# Reshaping a nanobody against a bacterial dehydrogenase

The surface covered by this nanobody combined greasy helix faces, a strand with backbone available for pairing, and loops dotted with charges. It belonged to a short-chain dehydrogenase/reductase from Leptotrichia wadei. Every verdict on binding here came from a prediction, and the structures too were computed rather than measured.

Target sequence: MYGDIKEQSLNKISDMLHLNVEALTLLSSLYVQDYHNEKDSQLINISSTGGYTIVPNVIIYCATKFYVNAFTEGLALELKQNNAQLKAKVLAPAATKTDFGNVATDKTDFDYDKSYSNYHTSEEMADFLIQLYESDKTVGYINRETFEFDLSDGFFQNAFSSKNNMKF

Starting nanobody: QVQLQESGGGLVQAGGSLRLSCAASGSDYTMDLVGWYRQAPGKQRELLASIRPRGTTNYADSVKDRFTISRDNAKNTVYLQINSLKPEDTAVYYCNSLSLEGGFFIVIYWGQGTQVTVSS

Co-folded model of the target and the binder:
């Protein structure tokens, strides 16, 4: 959703919040409730590098992806602290790769190769997903400077426990 | 709860062939990116082959000439044809599925494994 806030449709803003925030959160939570102790299970949320960097003219989109990245990194820490079998991870492609999930899983004919001068093939996108899946890292992302795929622990600062802010 | 089930393993003489199958339980689950793996005793699980929903395949160099992965989307089933078997191919063979759910996230499910034993 490109453009200045003053020119944005309120209905399009509402739809994006429902899709990228509410629906993602509810469906991820249902999966966690069903599979937190399933051996070798993973949940990999599809996000964006726009959820780690403020990008002008795509403020609402990036804000929703900041939510996804923070939610998923927080969930990954919670699952680890609880010794759950389920691992949570986030895949953060470049902001212009809004259909990454469908391309990486071969669900669309959209060919980024014909539309962009600096891009990844569908085979490379599937390989990035497999690399993240097989790793011990929480985040798979596209480095903005090199345009290479990288793996990382979570980027957001964490407190490890809300009890650290409480007096007992 | 989604379950993947491998079948078609067994005992076979060197030089023989087997066809392994991977099927998902539940009518609502579709396998997207499917991988076949094996794990020999005392070794790490290794990826052998993968197949995407539209049929694009990828193979490990060690098995490229002998193994063929295929899929039947109408039956929601993926196959691994394993030919010219050698004693070093003896392992438990697993399938997994990396599937996009609701357009939002990838979930991973594993099968229980099927034993392949190659006698000399």

Residues are numbered sequentially along each chain, without an antibody scheme. At the start, the nanobody's CDR3 loop paired with the target strand from Gln42 to Ile46, while CDR1 and CDR2 lay around the target's Asp106 and Lys107. Each mutant was compared with the parent, the best design up to that point.

## 1. Ile108Ser

Ile108Ser made a better predicted binder and became the parent. In CDR3, isoleucine had packed against the target's Gln42, Ile44 and Tyr133. Serine kept the backbone pairing with Gln42 and the Tyr133 contact, and added a hydrogen bond to the Gln42 backbone. A small polar group probably suited this strand edge better than hydrophobic bulk.

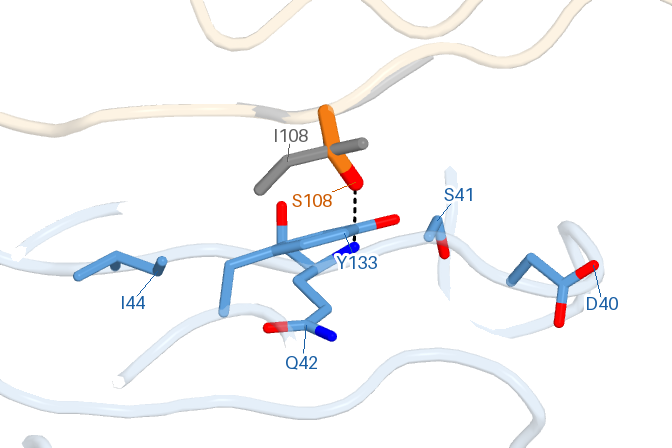
Ile108Ser beside the target's Gln42, Ile44 and Tyr133, with the old side chain gray, the new one orange and target residues blue. Only one of the repeated predictions is pictured each time, with dashes for its possible hydrogen bonds; the text counts only contacts that most of the models share.

## 2. Leu100Phe

Leu100Phe was predicted to be neutral, so the parent stayed. Like leucine, the ring lay on the target's Gly101, Asn102 and Thr105. It reached Ile46 and traded packing on Lys107 for a backbone hydrogen bond, suggesting that this CDR3 site had room for either hydrophobic side chain.

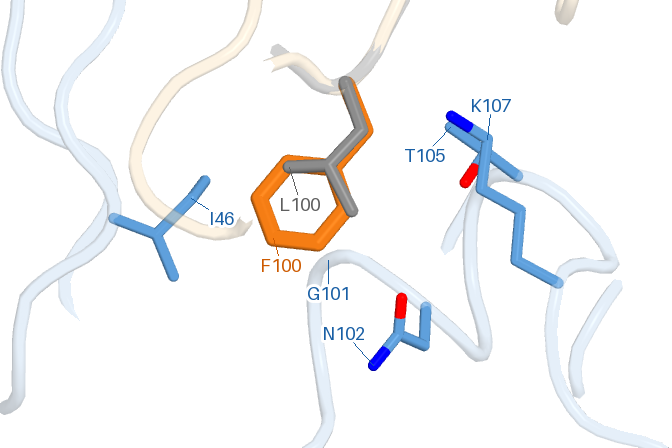
Leu100Phe with the target's Ile46, Gly101, Asn102, Thr105 and Lys107.

## 3. Leu33Ile

With Leu33Ile, computed binding went up, and the mutation was kept. This CDR1 side chain moved from the target's Ile130 to its Thr105. Nearby, the binder's Arg52 left Ser122 for a salt bridge with Asp127, and both Arg52 and Thr56 hydrogen-bonded to Glu123. The benefit may have come partly from this resettling of CDR2.

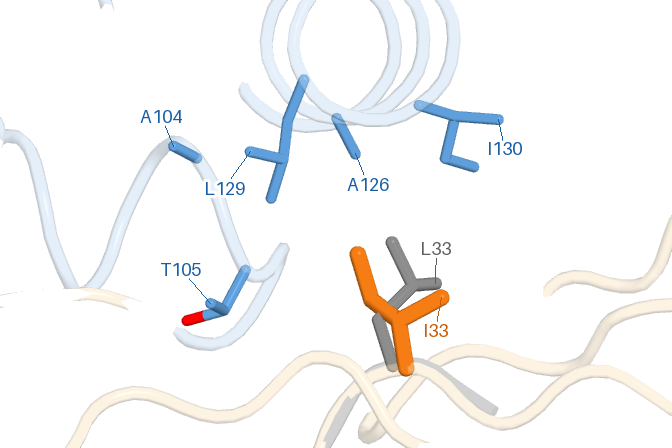
Leu33Ile among the target's Thr105, Ala126 and Ile130.

## 4. Ile106Val

Ile106Val left computed binding about level and was not kept. Valine preserved CDR3's backbone pairing with the target's Ile44 and the packing on Leu129, but fell short of Ile46 and Thr105. The binder's Arg54 gained contacts with Asp106, which may have offset the loss.

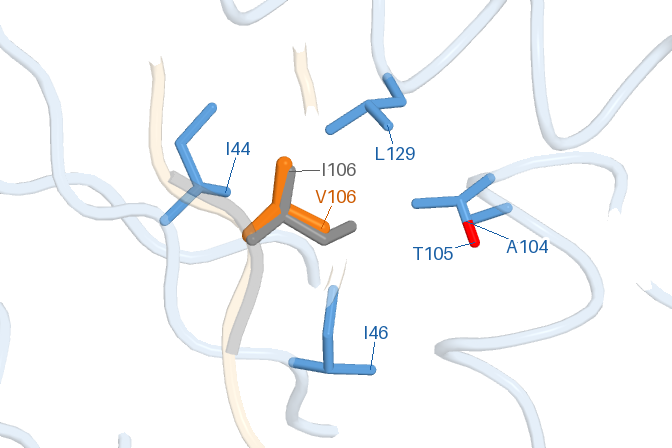
Ile106Val near the target's Ile44, Ile46, Thr105 and Leu129.

## 5. Leu100Phe and Phe105Thr

Together, Leu100Phe and Phe105Thr tied with the parent in the prediction, and the parent remained. The binder's Phe105 had spread across the target's Leu27, Ser28, Tyr31, Leu43 and Asn45. Threonine packed only on Leu43 but hydrogen-bonded to Asn45, while the new ring at 100 added contact with the target's Thr105. Since Leu100Phe alone had been neutral, the broad aromatic contact at 105 looked dispensable.

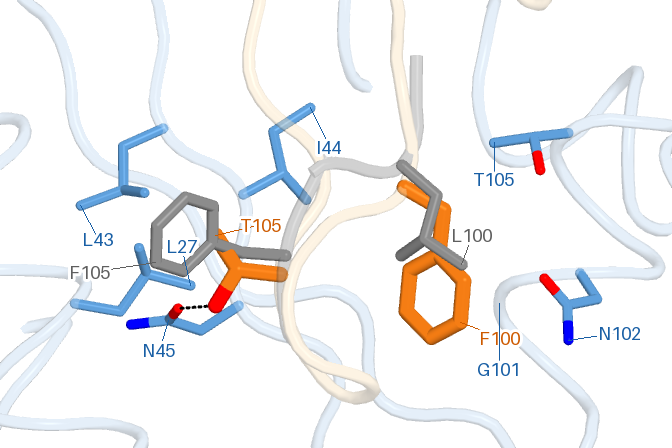
Phe105Thr and Leu100Phe with the target's Leu43, Asn45, Gly101 and Asn102.

## 6. Ser108Tyr

Ser108Tyr was a far poorer predicted binder and was discarded. Tyrosine packed on the target's Ile44 and Tyr133 and hydrogen-bonded to the Leu129 backbone, but the bonds to Gln42 disappeared and the nanobody shifted on the target. The ring was probably too large to let the strands pair here.

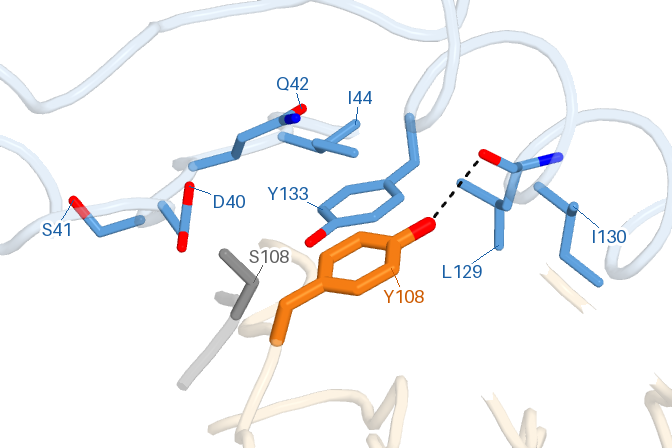
Ser108Tyr with the target's Gln42, Ile44, Leu129 and Tyr133.

## 7. Arg52Lys and Leu100Asn

Computed binding dropped sharply with Arg52Lys and Leu100Asn, and neither was kept. In CDR2, lysine lost arginine's packing on the target's Asp106 but formed salt bridges with Glu123 and Asp127. Asparagine made no lasting contact where leucine had covered Gly101 and Asn102. Losing that hydrophobic cover was a plausible cause, though the effects could not be separated.

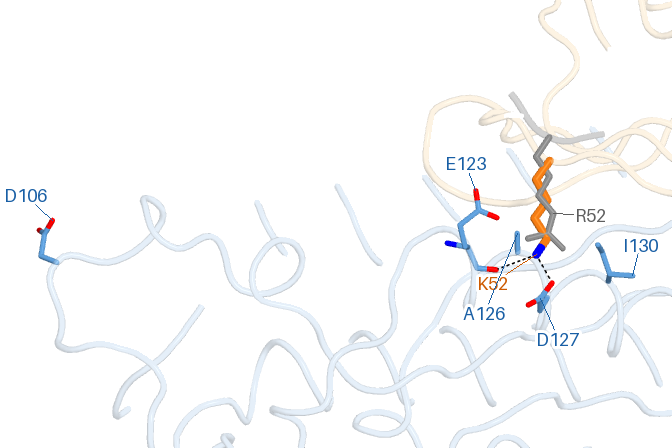
Arg52Lys near the target's Asp106, Glu123, Ala126 and Asp127.

## 8. Arg52Phe and Phe105Tyr

The mutant carrying Arg52Phe and Phe105Tyr came out far behind in the prediction, leaving the parent in place. Phenylalanine at 52 rested on the target's Glu123 and Ala126 but gave up the Asp106 contact and arginine's polar bonds. Tyrosine at 105 lost touch with Ser28 and Tyr31 and gained no hydrogen bond. Either ring could have been responsible.

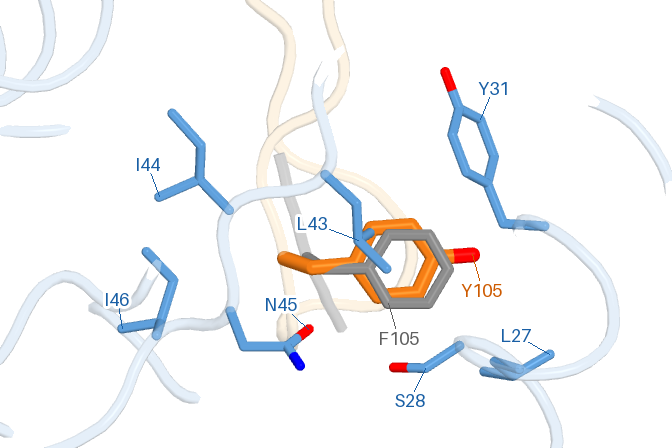
Phe105Tyr beside the target's Leu27, Ser28, Tyr31, Leu43 and Asn45.

## 9. Ser108Phe

Ser108Phe was predicted to be strongly deleterious and was rejected. Like tyrosine, phenylalanine packed on the target's Ile44 and Tyr133 at the expense of the Gln42 bonds. The binder's Asn96 also lost its hydrogen bond to Tyr133. With no hydroxyl to blame, bulk looked like the shared problem.

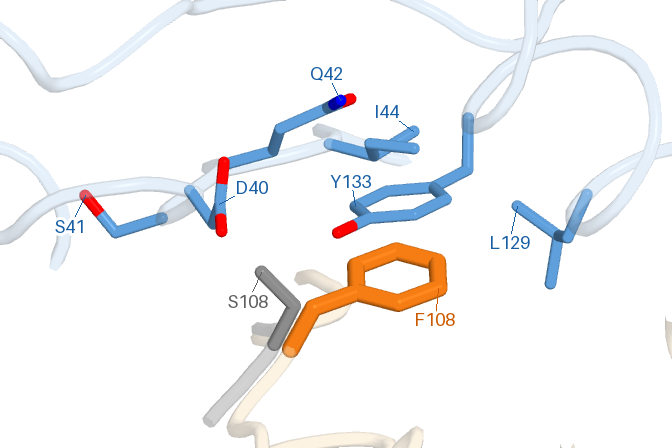
Ser108Phe with the target's Gln42, Ile44 and Tyr133.

## 10. Phe104Ile and Phe105Thr

Phe104Ile with Phe105Thr came out ahead in the prediction, giving a new parent. Isoleucine kept the ring's contacts with the target's Leu19, Ala23 and Leu27, added Leu24, and paired its backbone with Ile46. Threonine again exchanged broad packing for a hydrogen bond to Asn45. Smaller, beta-branched residues favor strands and may have helped CDR3 settle, although neither mutation was tested alone.

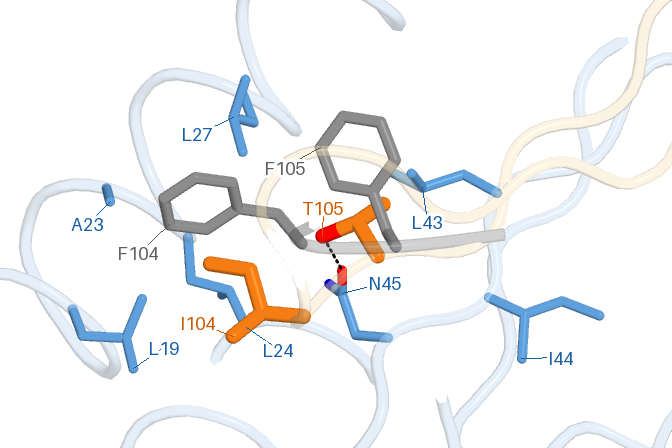
Phe104Ile and Phe105Thr against the target's Leu19, Ala23, Leu24, Leu27, Leu43 and Asn45.

## 11. Arg52Leu and Thr56Ser

Arg52Leu plus Thr56Ser was predicted to be beneficial, and both were carried forward. In this parent, Arg52 had merely packed on the target's Asp106 and Ala126, without a salt bridge, and Thr56 had no stable contact. Leucine retained that packing and added Glu123, to which serine hydrogen-bonded. The binder's Ile33 also gained Ala126 and Ile130. The pair seemed to seat CDR1 and CDR2 more snugly on this helix.

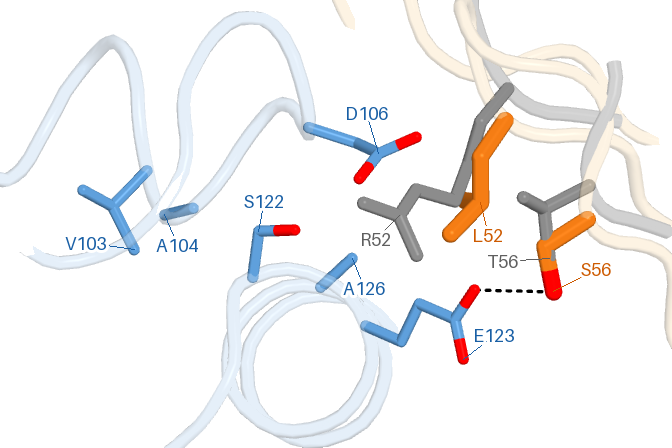
Arg52Leu and Thr56Ser near the target's Asp106, Glu123 and Ala126.

## 12. Gly102Leu

Gly102Leu made no real difference to computed binding and was set aside. The CDR3 glycine had only grazed the target's Leu19 and Leu27. Leucine packed on Leu27, as did the binder's Thr105, and the contacts did not explain why this brought no gain.

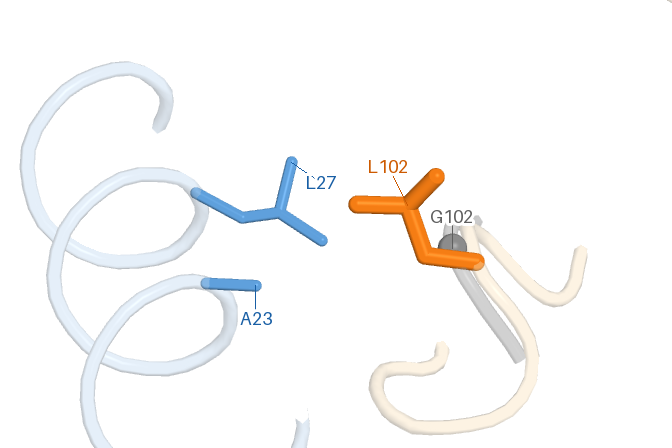
Gly102Leu beside the target's Ala23 and Leu27.

## 13. Leu100Gln

Computed binding went down with Leu100Gln, so the parent stood. Glutamine left the target's Gly101 and Asn102 for its Phe100, and the binder's Asp32 lost its salt bridge to Lys107. Along with the asparagine and phenylalanine mutants, this suggested that position 100 needed a hydrophobic side chain.

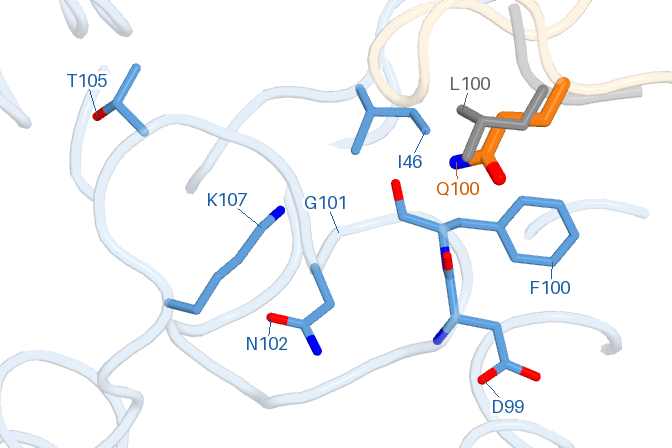
Leu100Gln with the target's Phe100, Gly101, Asn102 and Lys107.

## 14. Ile33Val and Ser56Asp

Combining Ile33Val and Ser56Asp gave a poorer predicted binder, which was dropped. Valine kept the target's Ile130 but lost its Thr105 and Ala126. Aspartate replaced serine's hydrogen bond to Glu123 with a neighboring negative charge, and the binder's Asp32 again parted from Lys107. Thinner packing and repulsion could each have contributed.

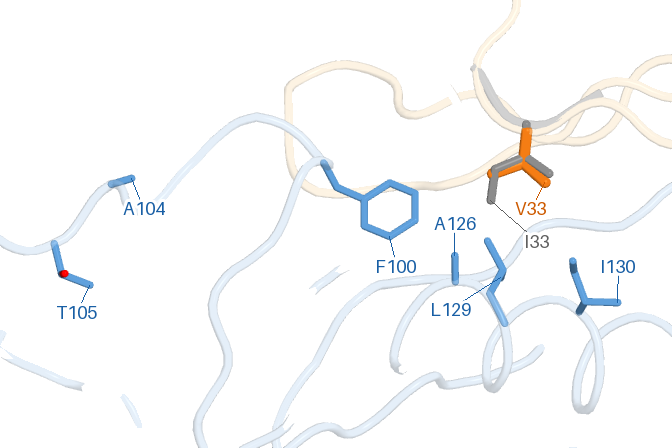
Ile33Val among the target's Thr105, Ala126 and Ile130.

## 15. Asn58Lys and Leu100Phe

Asn58Lys with Leu100Phe was neutral in the prediction and did not replace the parent. Lysine formed a salt bridge from CDR2 to the target's Asp127, where asparagine had made no lasting contact, and phenylalanine again reached the target's Thr105. Water competes for surface charges, which may be why the bridge added little.

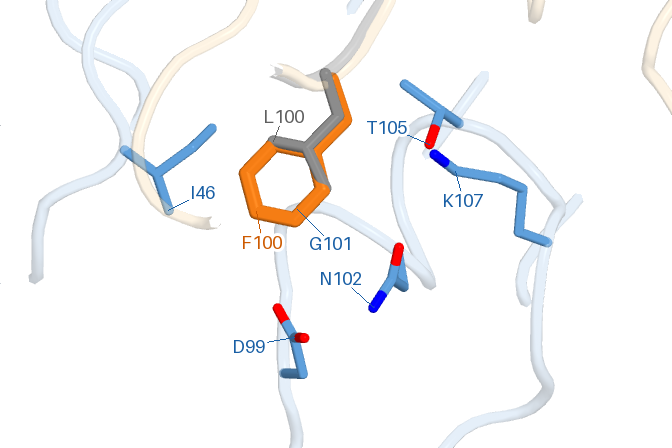
Leu100Phe near the target's Gly101, Asn102 and Thr105.

## What the target wants

The best design was mutant 11, carrying Leu33Ile, Arg52Leu, Thr56Ser, Phe104Ile, Phe105Thr and Ile108Ser. It was a far better predicted binder than the start, with a confidently modelled interface.

Final nanobody: QVQLQESGGGLVQAGGSLRLSCAASGSDYTMDIVGWYRQAPGKQRELLASILPRGSTNYADSVKDRFTISRDNAKNTVYLQINSLKPEDTAVYYCNSLSLEGGITIVSYWGQGTQVTVSS

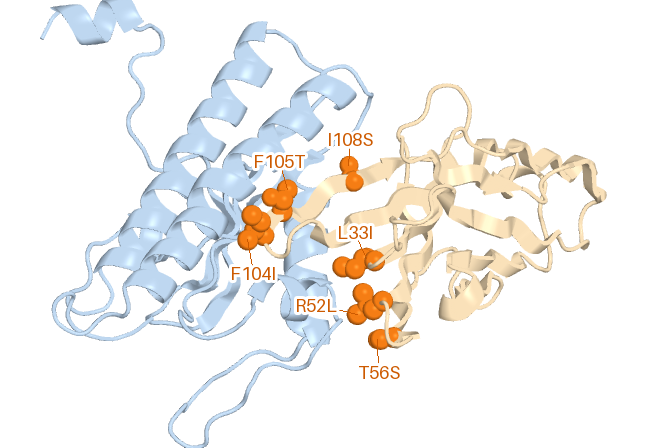
The final complex, with the target pale blue, the nanobody pale orange and the mutated side chains as orange spheres.

The predictions favored a CDR3 that paired its backbone with the target's Gln42, Ile44 and Ile46. That meant small, polar serine at binder position 108, isoleucine or valine at 106, and isoleucine at 104 together with threonine at 105. Position 100 did best with leucine or phenylalanine over the target's Gly101 and Asn102.

Around the target's Glu123 and Ala126, they favored isoleucine at binder position 33 and leucine at 52 paired with serine at 56. Unmutated binder residues completed the interface, with Asp32, Arg45 and Arg54 forming salt bridges, and Tyr109 and Trp110 packing on target tyrosines.

The predictions argued most clearly against aromatic rings at 108 and polar amides at 100. More tentatively, they disfavored an acid facing Glu123 and the other substitutions seen only in losing pairs. Extra contacts counted for little when they came at the cost of strand pairing.